User: I'd like to learn what makes a nanobody better against one bacterial protein, taking the changes one at a time. Here are the two sequences I'm starting from.
Target, DNA-3-methyladenine glycosylase II: MKDKILKFEKKEFHSICNQLFQKDRGLHSIFIKHGYPPFWSRKPNFETLVHIILEQQVSLASAKAALAKLKNKIGSVTAPKILLLSDIELRECYFSRQKTSYVRDLAKFVLSKRLLTIA
Starting nanobody: QVQLVESGGGLVQAGGSLRLSCAASRRISSFKAMAWFRQAPGKEREFVAKILIEYAITTYGDSVKGRFTISRDKGKNTVYLQMDSLKPEDTAVYYCAATKESGTDVSPSAFAYWGQGTQVTVSS

Here is the predicted structure of the unmutated complex.
């Protein structure tokens, strides 16, 4: 149950962005740059948000390698699984300190709001 | 300075249930995680279950998944292990452990604080 990948609708993404503005303005600005889900070429789910965070300030190839390392470590990328990882384990997946903070804030937010799947 | 005390062990018939308790001398919110391990005679200490104290996120060993449930009560400074559908293979000394560090490592070396253990015996 807790291992399911959360998917969200455009309304839910807008709510995520608005609430992140109050908690983490850096993370909010990252997501606003990528627009809302109807304009995404990628699936609008938790893993995609993690991938967008990983793309900050590095090449797309470096971000893809970090995501691959993470998926090799935990399988599906879900909020509960992210919160199980230590600083050292995330650094081994090429997470910077700031990206680690962003991803943890995102994961805590997703768990507290219990995002719904598309009906 | 940190003490963990297990209770609730005993003798039970196969198919039965037991609930173990681990009382901490410090508030359990001071730990990142608490866990149960077990050791049968002649075997290495085996990971049973872990709970992240803040988020109540749980992890289980493959041999107990679906039968055992770890939980915590911050108000009572206690972590529990509900053991259902017990088998003779579950016979062991069960240890409570705690750590102030997060991580996925479930080896005994990942945990700094240990209880004295409580015996669980499951008769066939």
């Amino acid at each position: 149950m807790k291992d399911k990948i959360l998917k969200f609708e455009k309304k839910e993404f807008h709510s995520i962005c608005n609430q992140l503005f109050q908690k983490d303005r850096g993370l909010h600005s990252i997501f606003i740059k990528h627009g809302y889900p109807p304009f995404w070429s990628r699936k609008p789910n938790f893993e995609t948000l993690v991938h967008i965070i990983l793309e900050q300030q590095v090449s797309l190839a470096s971000a893809k390698a970090a995501l691959a390392k993470l998926k090799n470590k935990i399988g599906s990328v879900t909020a509960p699984k992210i919160l199980l990882l230590s600083d050292i384990e995330l650094r081994e997946c090429y997470f910077s300190r700031q990206k680690t903070s962003y991803v943890r804030d995102l994961a805590k937010f997703v768990l507290s709001k219990r995002l719904l799947t598309i009906a | 300075q940190v003490q963990l005390v297990e209770s609730g062990g005993g003798l039970v018939q196969a198919g039965g249930s037991l609930r173990l308790s681990c009382a901490a001398s410090r508030r359990i919110s001071s730990f990142k995680a608490m866990a149960w391990f077990r050791q049968a005679p002649g075997k290495e200490r085996e990971f049973v279950a872990k709970i992240l104290i803040e988020y109540a996120i749980t992890t289980y060993g493959d041999s107990v998944k679906g039968r055992f449930t770890i939980s915590r009560d911050k108000g009572k400074n206690t972590v529990y292990l509900q053991m259902d559908s017990l088998k003779p293979e579950d016979t062991a000394v069960y240890y409570c452990a705690a750590t102030k560090e997060s991580g996925t490592d479930v080896s005994p070396s990942a945990f700094a604080y240990w209880g004295q253990g409580t015996q669980v015996t499951v008769s066939s």
Where does the binder sit?

Advisor: The target is a DNA-repair enzyme that removes alkylated bases, and the sequence may be only one domain of it. The modelled site is a greasy patch, with target Pro80, Leu83, Leu84 and Leu111 at its heart. Around it lie positive target residues (Lys73, Lys81, Arg104, Lys108) and one negative one, Glu89. Numbers simply count along each chain. On the binder, the second binding loop (CDR2) puts Leu52, Tyr55 and Ile57 on the leucines, while the third (CDR3) brings Gly103 and Thr104 to target Leu84 and Glu89. All of this is computed, not measured: models generated the interfaces, and the effects on binding were predicted by scoring them.

User: Let me begin in CDR3 with G103A. The binder's Gly103 shares a backbone-to-backbone hydrogen bond with target Leu84. Verdict on G103A?

Advisor: Detrimental, by prediction. The model finds no dependable placement for Ala103. The added methyl group is small, but there may be little room for it where the two backbones meet. The baseline keeps Gly103.

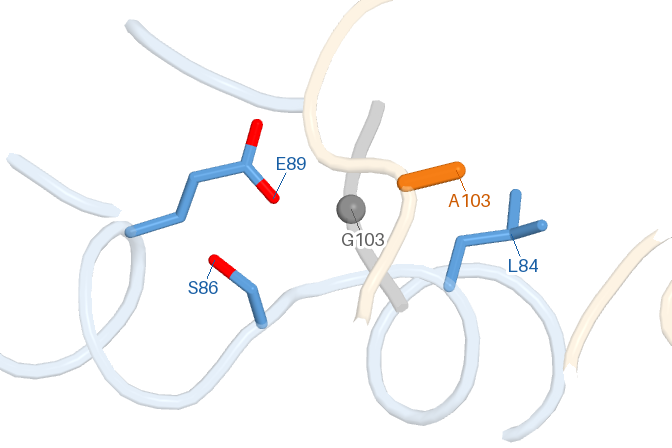
G103A laid onto the earlier design's pose, with the old residue in gray, the new side chain in orange, and target Leu84, Ser86 and Glu89 in blue. Only one of the repeated predictions is pictured each time, with dashes for its possible hydrogen bonds; the text follows the consensus of the predictions, so the two can differ.

User: Now four CDR3 swaps together: S102P/D105S/S109D/A110Y. Ser102 lightly touches target Leu85 and Ser86, Asp105 lightly touches target Glu89, and Ser109 and Ala110 have no steady contact. I would like to ask, if you don't mind, whether this set is bad news for the binding of the binder.

Advisor: Yes, the prediction is bad news. None of the four new residues gets a trustworthy position. Together they change size, polarity and charge along one loop, so the loss can't be pinned on any one of them. The baseline is unchanged.

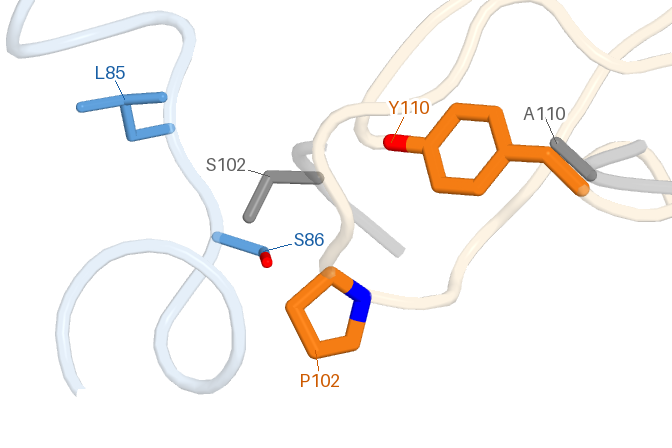
S102P and A110Y laid onto the earlier design's pose, near target Leu85 and Ser86.

User: Then take D105S alone, where Asp105 only brushes target Glu89. True or false: with D105S, the binder no longer binds the target as well as the running best.

Advisor: True; it is predicted to bind less well. The contacts don't explain why. Asp105 and target Glu89 are both negative, so losing that charge might have been expected to help, yet Ser105 has no reliable pose. The aspartate stays in the baseline.

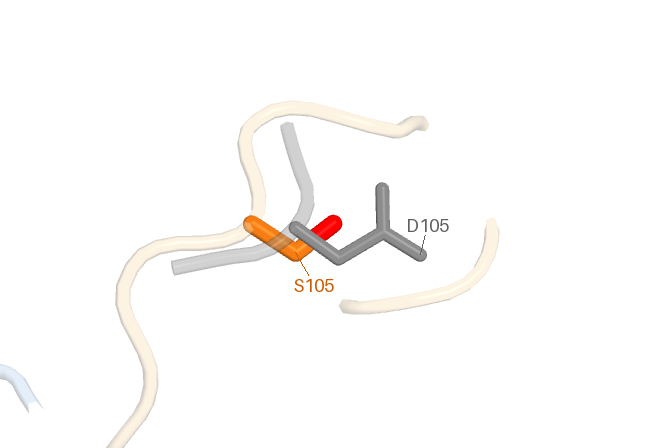
D105S, with no target residue close enough to be drawn.

User: Over to CDR2 and T59V. Thr59 makes only slight contact with target Leu84. How does T59V change affinity for the target?

Advisor: It probably raises it, according to the model. Val59 now rests firmly against target Leu84. The two side chains are similar in size, but valine has no hydroxyl, which probably suits a greasy neighbor better. T59V joins the baseline.

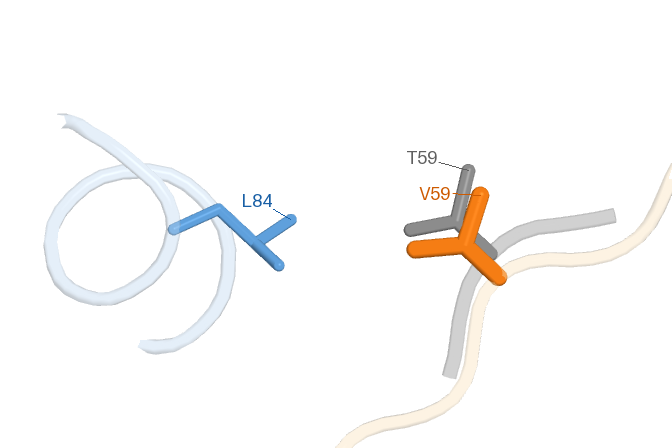
T59V beside target Leu84.

User: Back to position 103, still glycine with its backbone hydrogen bond to target Leu84. Verdict on G103S?

Advisor: Neutral; predicted binding is about the same. Ser103 lightly touches target Leu84, Ser86 and Glu89, but the backbone bond is gone and the binder's Thr104 no longer leans on target Leu84. The small gains and losses may roughly cancel. The baseline keeps glycine.

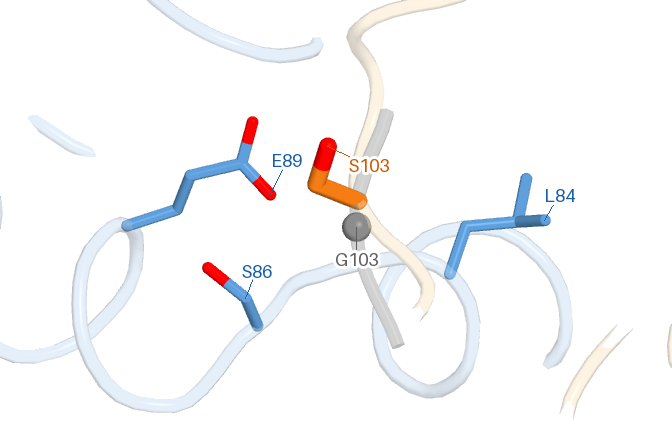
G103S near target Leu84, Ser86 and Glu89.

User: A broader set next: L52W/Y55N/I57S/G103S. Leu52 lies on target Leu84, Tyr55 on target Leu83, Lys108 and Leu111, and Ile57 on target Pro80, Leu83 and Leu84. Gly103 has its backbone bond. I would like to ask, if you don't mind, whether this combination is bad news for the binding of the binder.

Advisor: Yes, and the predicted drop is large. No new residue is placed with confidence. G103S alone made little difference, so the other three, in some mix, are the likelier cause. Y55N and I57S both put small polar groups where large, mostly greasy ones covered the leucines. The baseline stands.

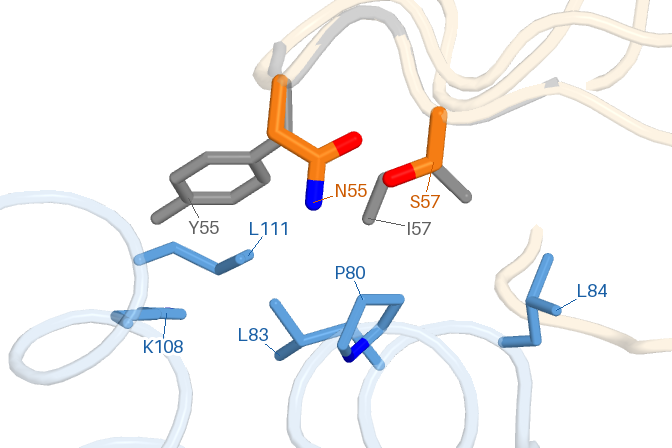
Y55N and I57S laid onto the earlier design's pose, over target Pro80, Leu83, Leu84, Lys108 and Leu111.

User: K50R looks gentle, since it keeps the positive charge, and Lys50 just grazes target Leu84. True or false: with K50R, the binder no longer binds the target as well as the running best.

Advisor: True; it is predicted to bind much less well. Arg50 has no dependable pose, and so slight a contact doesn't account for so large a drop. As the charge is the same, arginine's bulkier head may be the trouble. Lys50 stays.

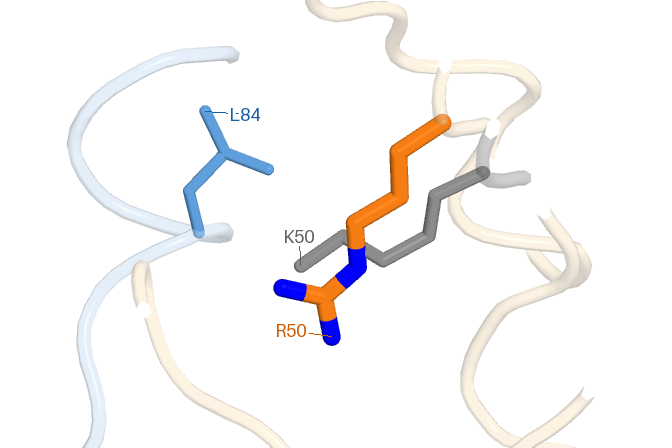
K50R near target Leu84.

User: Another foursome: K50F/Y55E/S102V/G103N. Lys50 grazes target Leu84, Tyr55 covers target Leu83, Lys108 and Leu111, Ser102 sits on target Ser86, and Gly103 has its backbone bond to target Leu84. How does this set change affinity for the target?

Advisor: It probably lowers it. None of the replacements settles into a reliable position. Y55E does offer a negative charge near target Lys108, but it gives up the aromatic ring over the leucines, which may cost more. Four swaps at once leave the blame shared, and the baseline is as before.

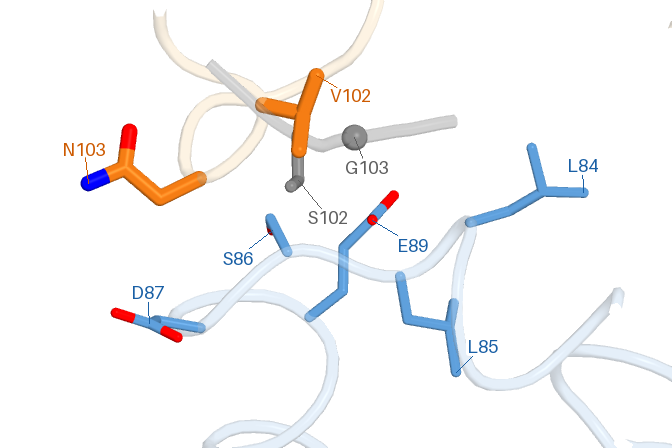
S102V and G103N laid onto the earlier design's pose, near target Leu84, Leu85, Ser86, Asp87 and Glu89.

User: Now T104W. Thr104 rests on target Leu84 and Glu89, and makes two hydrogen bonds to that glutamate, one of them from its backbone. Verdict on T104W?

Advisor: Beneficial, the model suggests. Trp104 spreads over target Lys73, Ile74, Lys81, Leu84 and Leu85 and keeps the backbone bond to target Glu89. The other bond to Glu89 is lost, as is Gly103's with target Leu84, while the binder's Tyr55 gains a hydrogen bond to target Lys108. A large aromatic side chain probably repays those losses by covering more of the greasy surface. T104W joins the baseline.

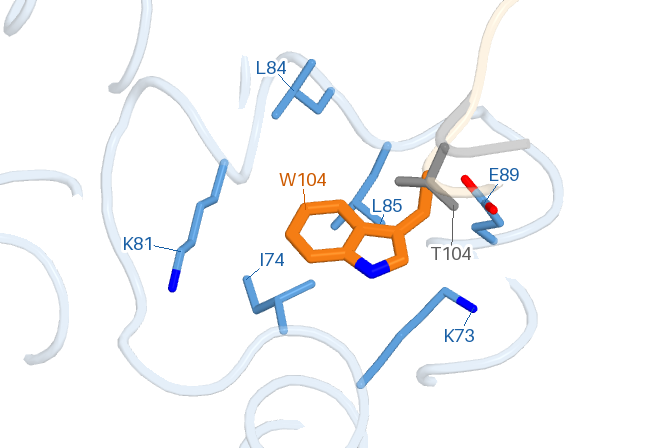
T104W over target Lys73, Ile74, Lys81, Leu84, Leu85 and Glu89.

User: On that new baseline, consider S102R/G103S/D105S/A112D. Ser102 lightly touches target Leu84 and Ser86, Gly103 those two and Glu89, and Asp105 only Glu89. Ala112 touches nothing steadily. I would like to ask, if you don't mind, whether this set is bad news for the binding of the binder.

Advisor: No, the prediction is good news. Arg102's side chain hydrogen-bonds to the backbone of target Leu83 and lies along target Leu84, Leu85 and Arg104, even though that last neighbor is also positive. Ser103 hydrogen-bonds to target Glu89, Ser105 still just brushes it, and Asp112 has no steady contact. Arginine's length and polarity probably help, but the gain belongs to the set. D105S looked harmful alone on an earlier baseline, so its own share is unclear. All four carry forward.

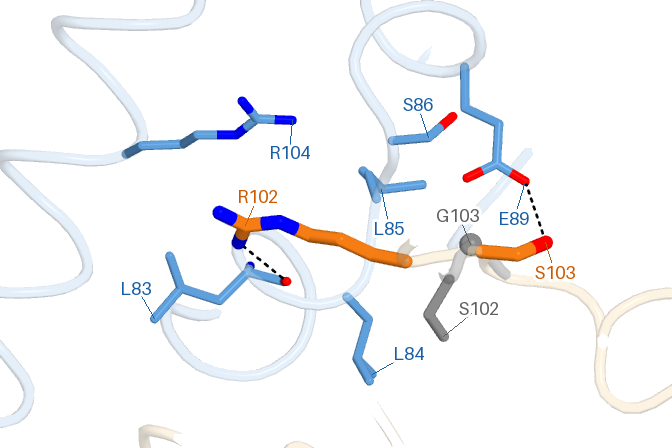
S102R and G103S near target Leu83, Leu84, Leu85, Ser86, Glu89 and Arg104.

User: What about V59T/R102S? Val59 rests on target Met1 and Leu84, and Arg102 has the contacts you just described. True or false: with V59T/R102S, the binder no longer binds the target as well as the running best.

Advisor: True; the predicted loss is large. Neither residue is confidently placed. The pair trades a greasy contact for a more polar one and a long charged side chain for a short one, either of which could hurt. The baseline keeps Val59 and Arg102.

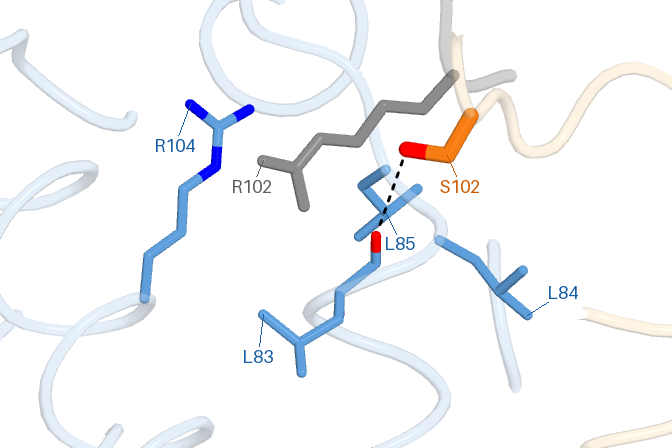
R102S near target Leu83, Leu84, Leu85 and Arg104.

User: Tryptophan again, one position earlier: S103W. Ser103 hydrogen-bonds to target Glu89. How does S103W change affinity for the target?

Advisor: It probably lowers it, and by a lot. Trp103 has no trustworthy pose. It is far larger than serine, and this spot next to Trp104 may simply lack the space. Ser103 remains.

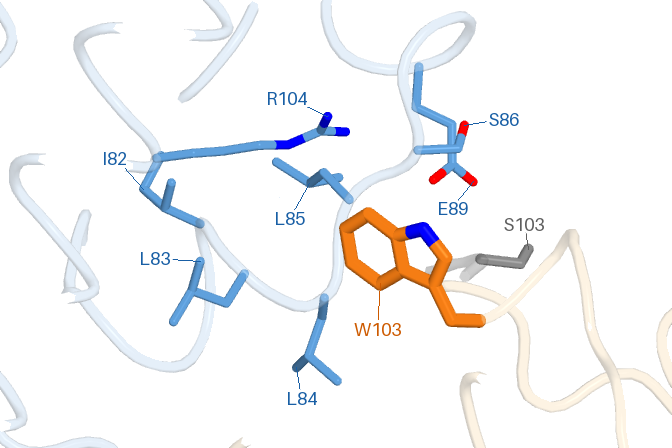
S103W laid onto the earlier design's pose, near target Ile82, Leu83, Leu84, Leu85, Ser86, Glu89 and Arg104.

User: Now a pair, A33L/L52E. Ala33, in the first binding loop (CDR1), has no steady contact, while Leu52 sits on target Leu83 and Leu84. Verdict on A33L/L52E?

Advisor: Beneficial, on the model's reading. Leu33 lightly touches target Leu84, and Glu52 only skims target Leu83 and Leu84. Elsewhere, Trp104 gains a backbone-to-backbone bond with target Leu84 and Tyr55 again reaches target Leu111, though Val59 loses its hold on Leu84 and Arg102 comes near the like-charged target Lys108. Glu52's negative charge may suit this largely positive surface, but no direct pairing is seen, and the two swaps aren't separated. Both join the baseline.

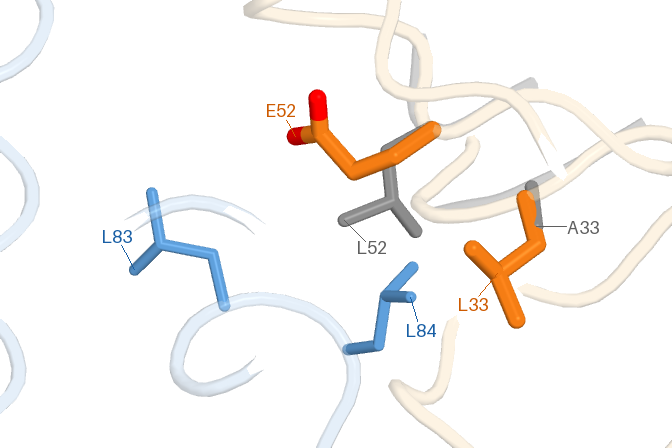
A33L and L52E near target Leu83 and Leu84.

User: Next, E101R/R102A/W104T/S109E. Glu101 and Ser109 touch nothing steadily. Arg102 bonds to the backbone of target Leu83 and lies on target Leu85, Ser86 and Arg104. Trp104 covers target Lys73, Ile74, Lys81, Leu84 and Leu85, with backbone bonds to Leu84 and Glu89. I would like to ask, if you don't mind, whether this set is bad news for the binding of the binder.

Advisor: Yes, it is predicted to be much worse. Ala102 only skims target Leu83 to Ser86. Thr104 keeps both backbone bonds and adds another to target Glu89, but no longer covers target Lys73, Ile74 or Lys81. Arg101 and Glu109 make no steady contact. Losing two large side chains is a likely reason, though the set doesn't say which matters more. The baseline holds.

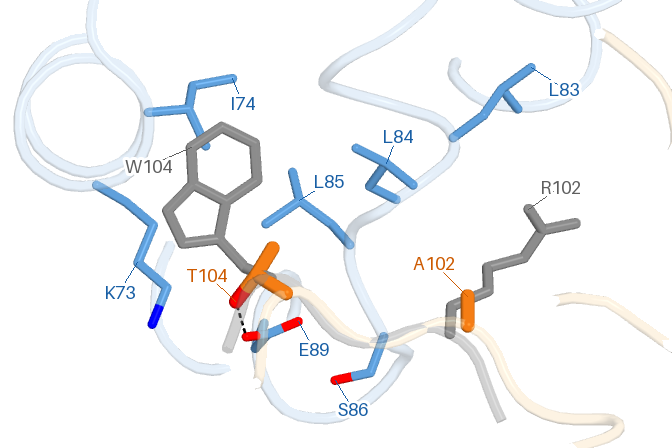
R102A and W104T near target Lys73, Ile74, Leu83, Leu84, Leu85, Ser86 and Glu89.

User: And E52L/I53V/R102A/V106D? Glu52 skims target Leu83 and Leu84, Arg102 is placed as before, and Ile53 and Val106 have no steady contact. True or false: with this set, the binder no longer binds the target as well as the running best.

Advisor: True; it is expected to bind far less well. Leu52 does sit on target Leu83, and Ala102 on target Leu84, while Val53 and Asp106 touch nothing steadily. The extra greasy contact evidently doesn't make up for what is lost, and Arg102's hydrogen bond is one plausible part of that. The four swaps remain unseparated, and the baseline is unchanged.

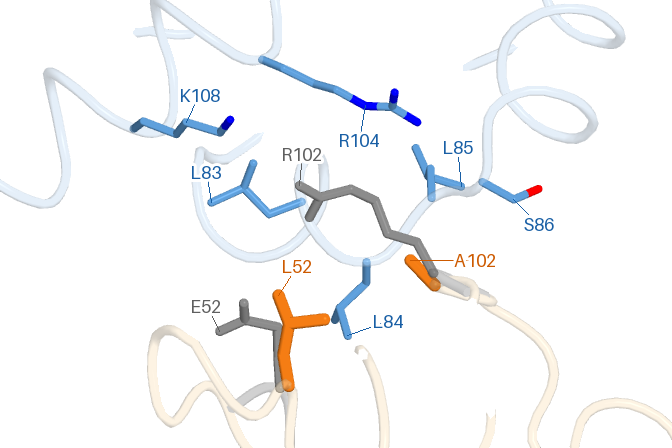
E52L and R102A near target Leu83, Leu84, Leu85, Ser86, Arg104 and Lys108.

User: So which design finishes best, and what should I take from it?

Advisor: The best is the baseline carrying A33L, L52E, T59V, S102R, G103S, T104W, D105S and A112D. It is predicted to bind far better than the start, through a confidently modelled interface.
Final nanobody: QVQLVESGGGLVQAGGSLRLSCAASRRISSFKLMAWFRQAPGKEREFVAKIEIEYAITVYGDSVKGRFTISRDKGKNTVYLQMDSLKPEDTAVYYCAATKERSWSVSPSAFDYWGQGTQVTVSS

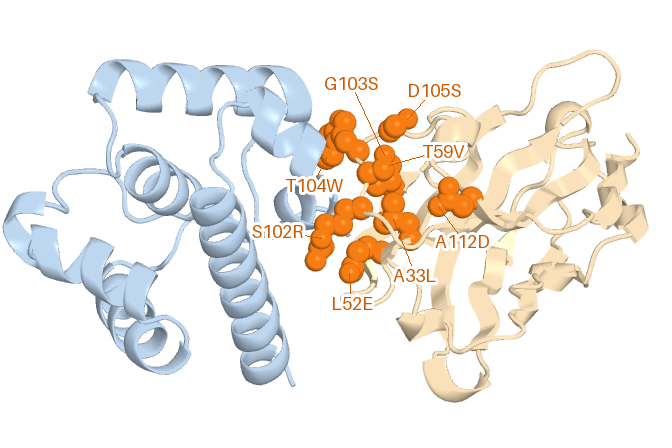
The whole final complex, with the target in pale blue, the binder in pale orange, and the side chains that differ from the start as orange spheres.

User: Then what does this target want from a binder?

Advisor: The predictions favor a broad, greasy footing on target Leu83 and Leu84, with polar contacts at its edge. At 104, use a large aromatic: tryptophan helped on its own. At 102, a long, positive side chain that can reach the backbone of target Leu83 looks best, since every set that shortened Arg102 lost, though always with other swaps. Keep 103 small: serine and glycine are tolerated, alanine did worse, and tryptophan much worse.

In CDR2, keep Tyr55 and Ile57, whose polar replacements appeared only in losing sets, and prefer valine to threonine at 59. Leave Lys50 alone, as even arginine looked costly. Position 52 is less certain: glutamate came in with a winning pair, but its own effect was never isolated. Position 105 is also open, because serine lost alone yet sits in the final design. Above all, avoid small polar residues over the leucines and bulk at 103.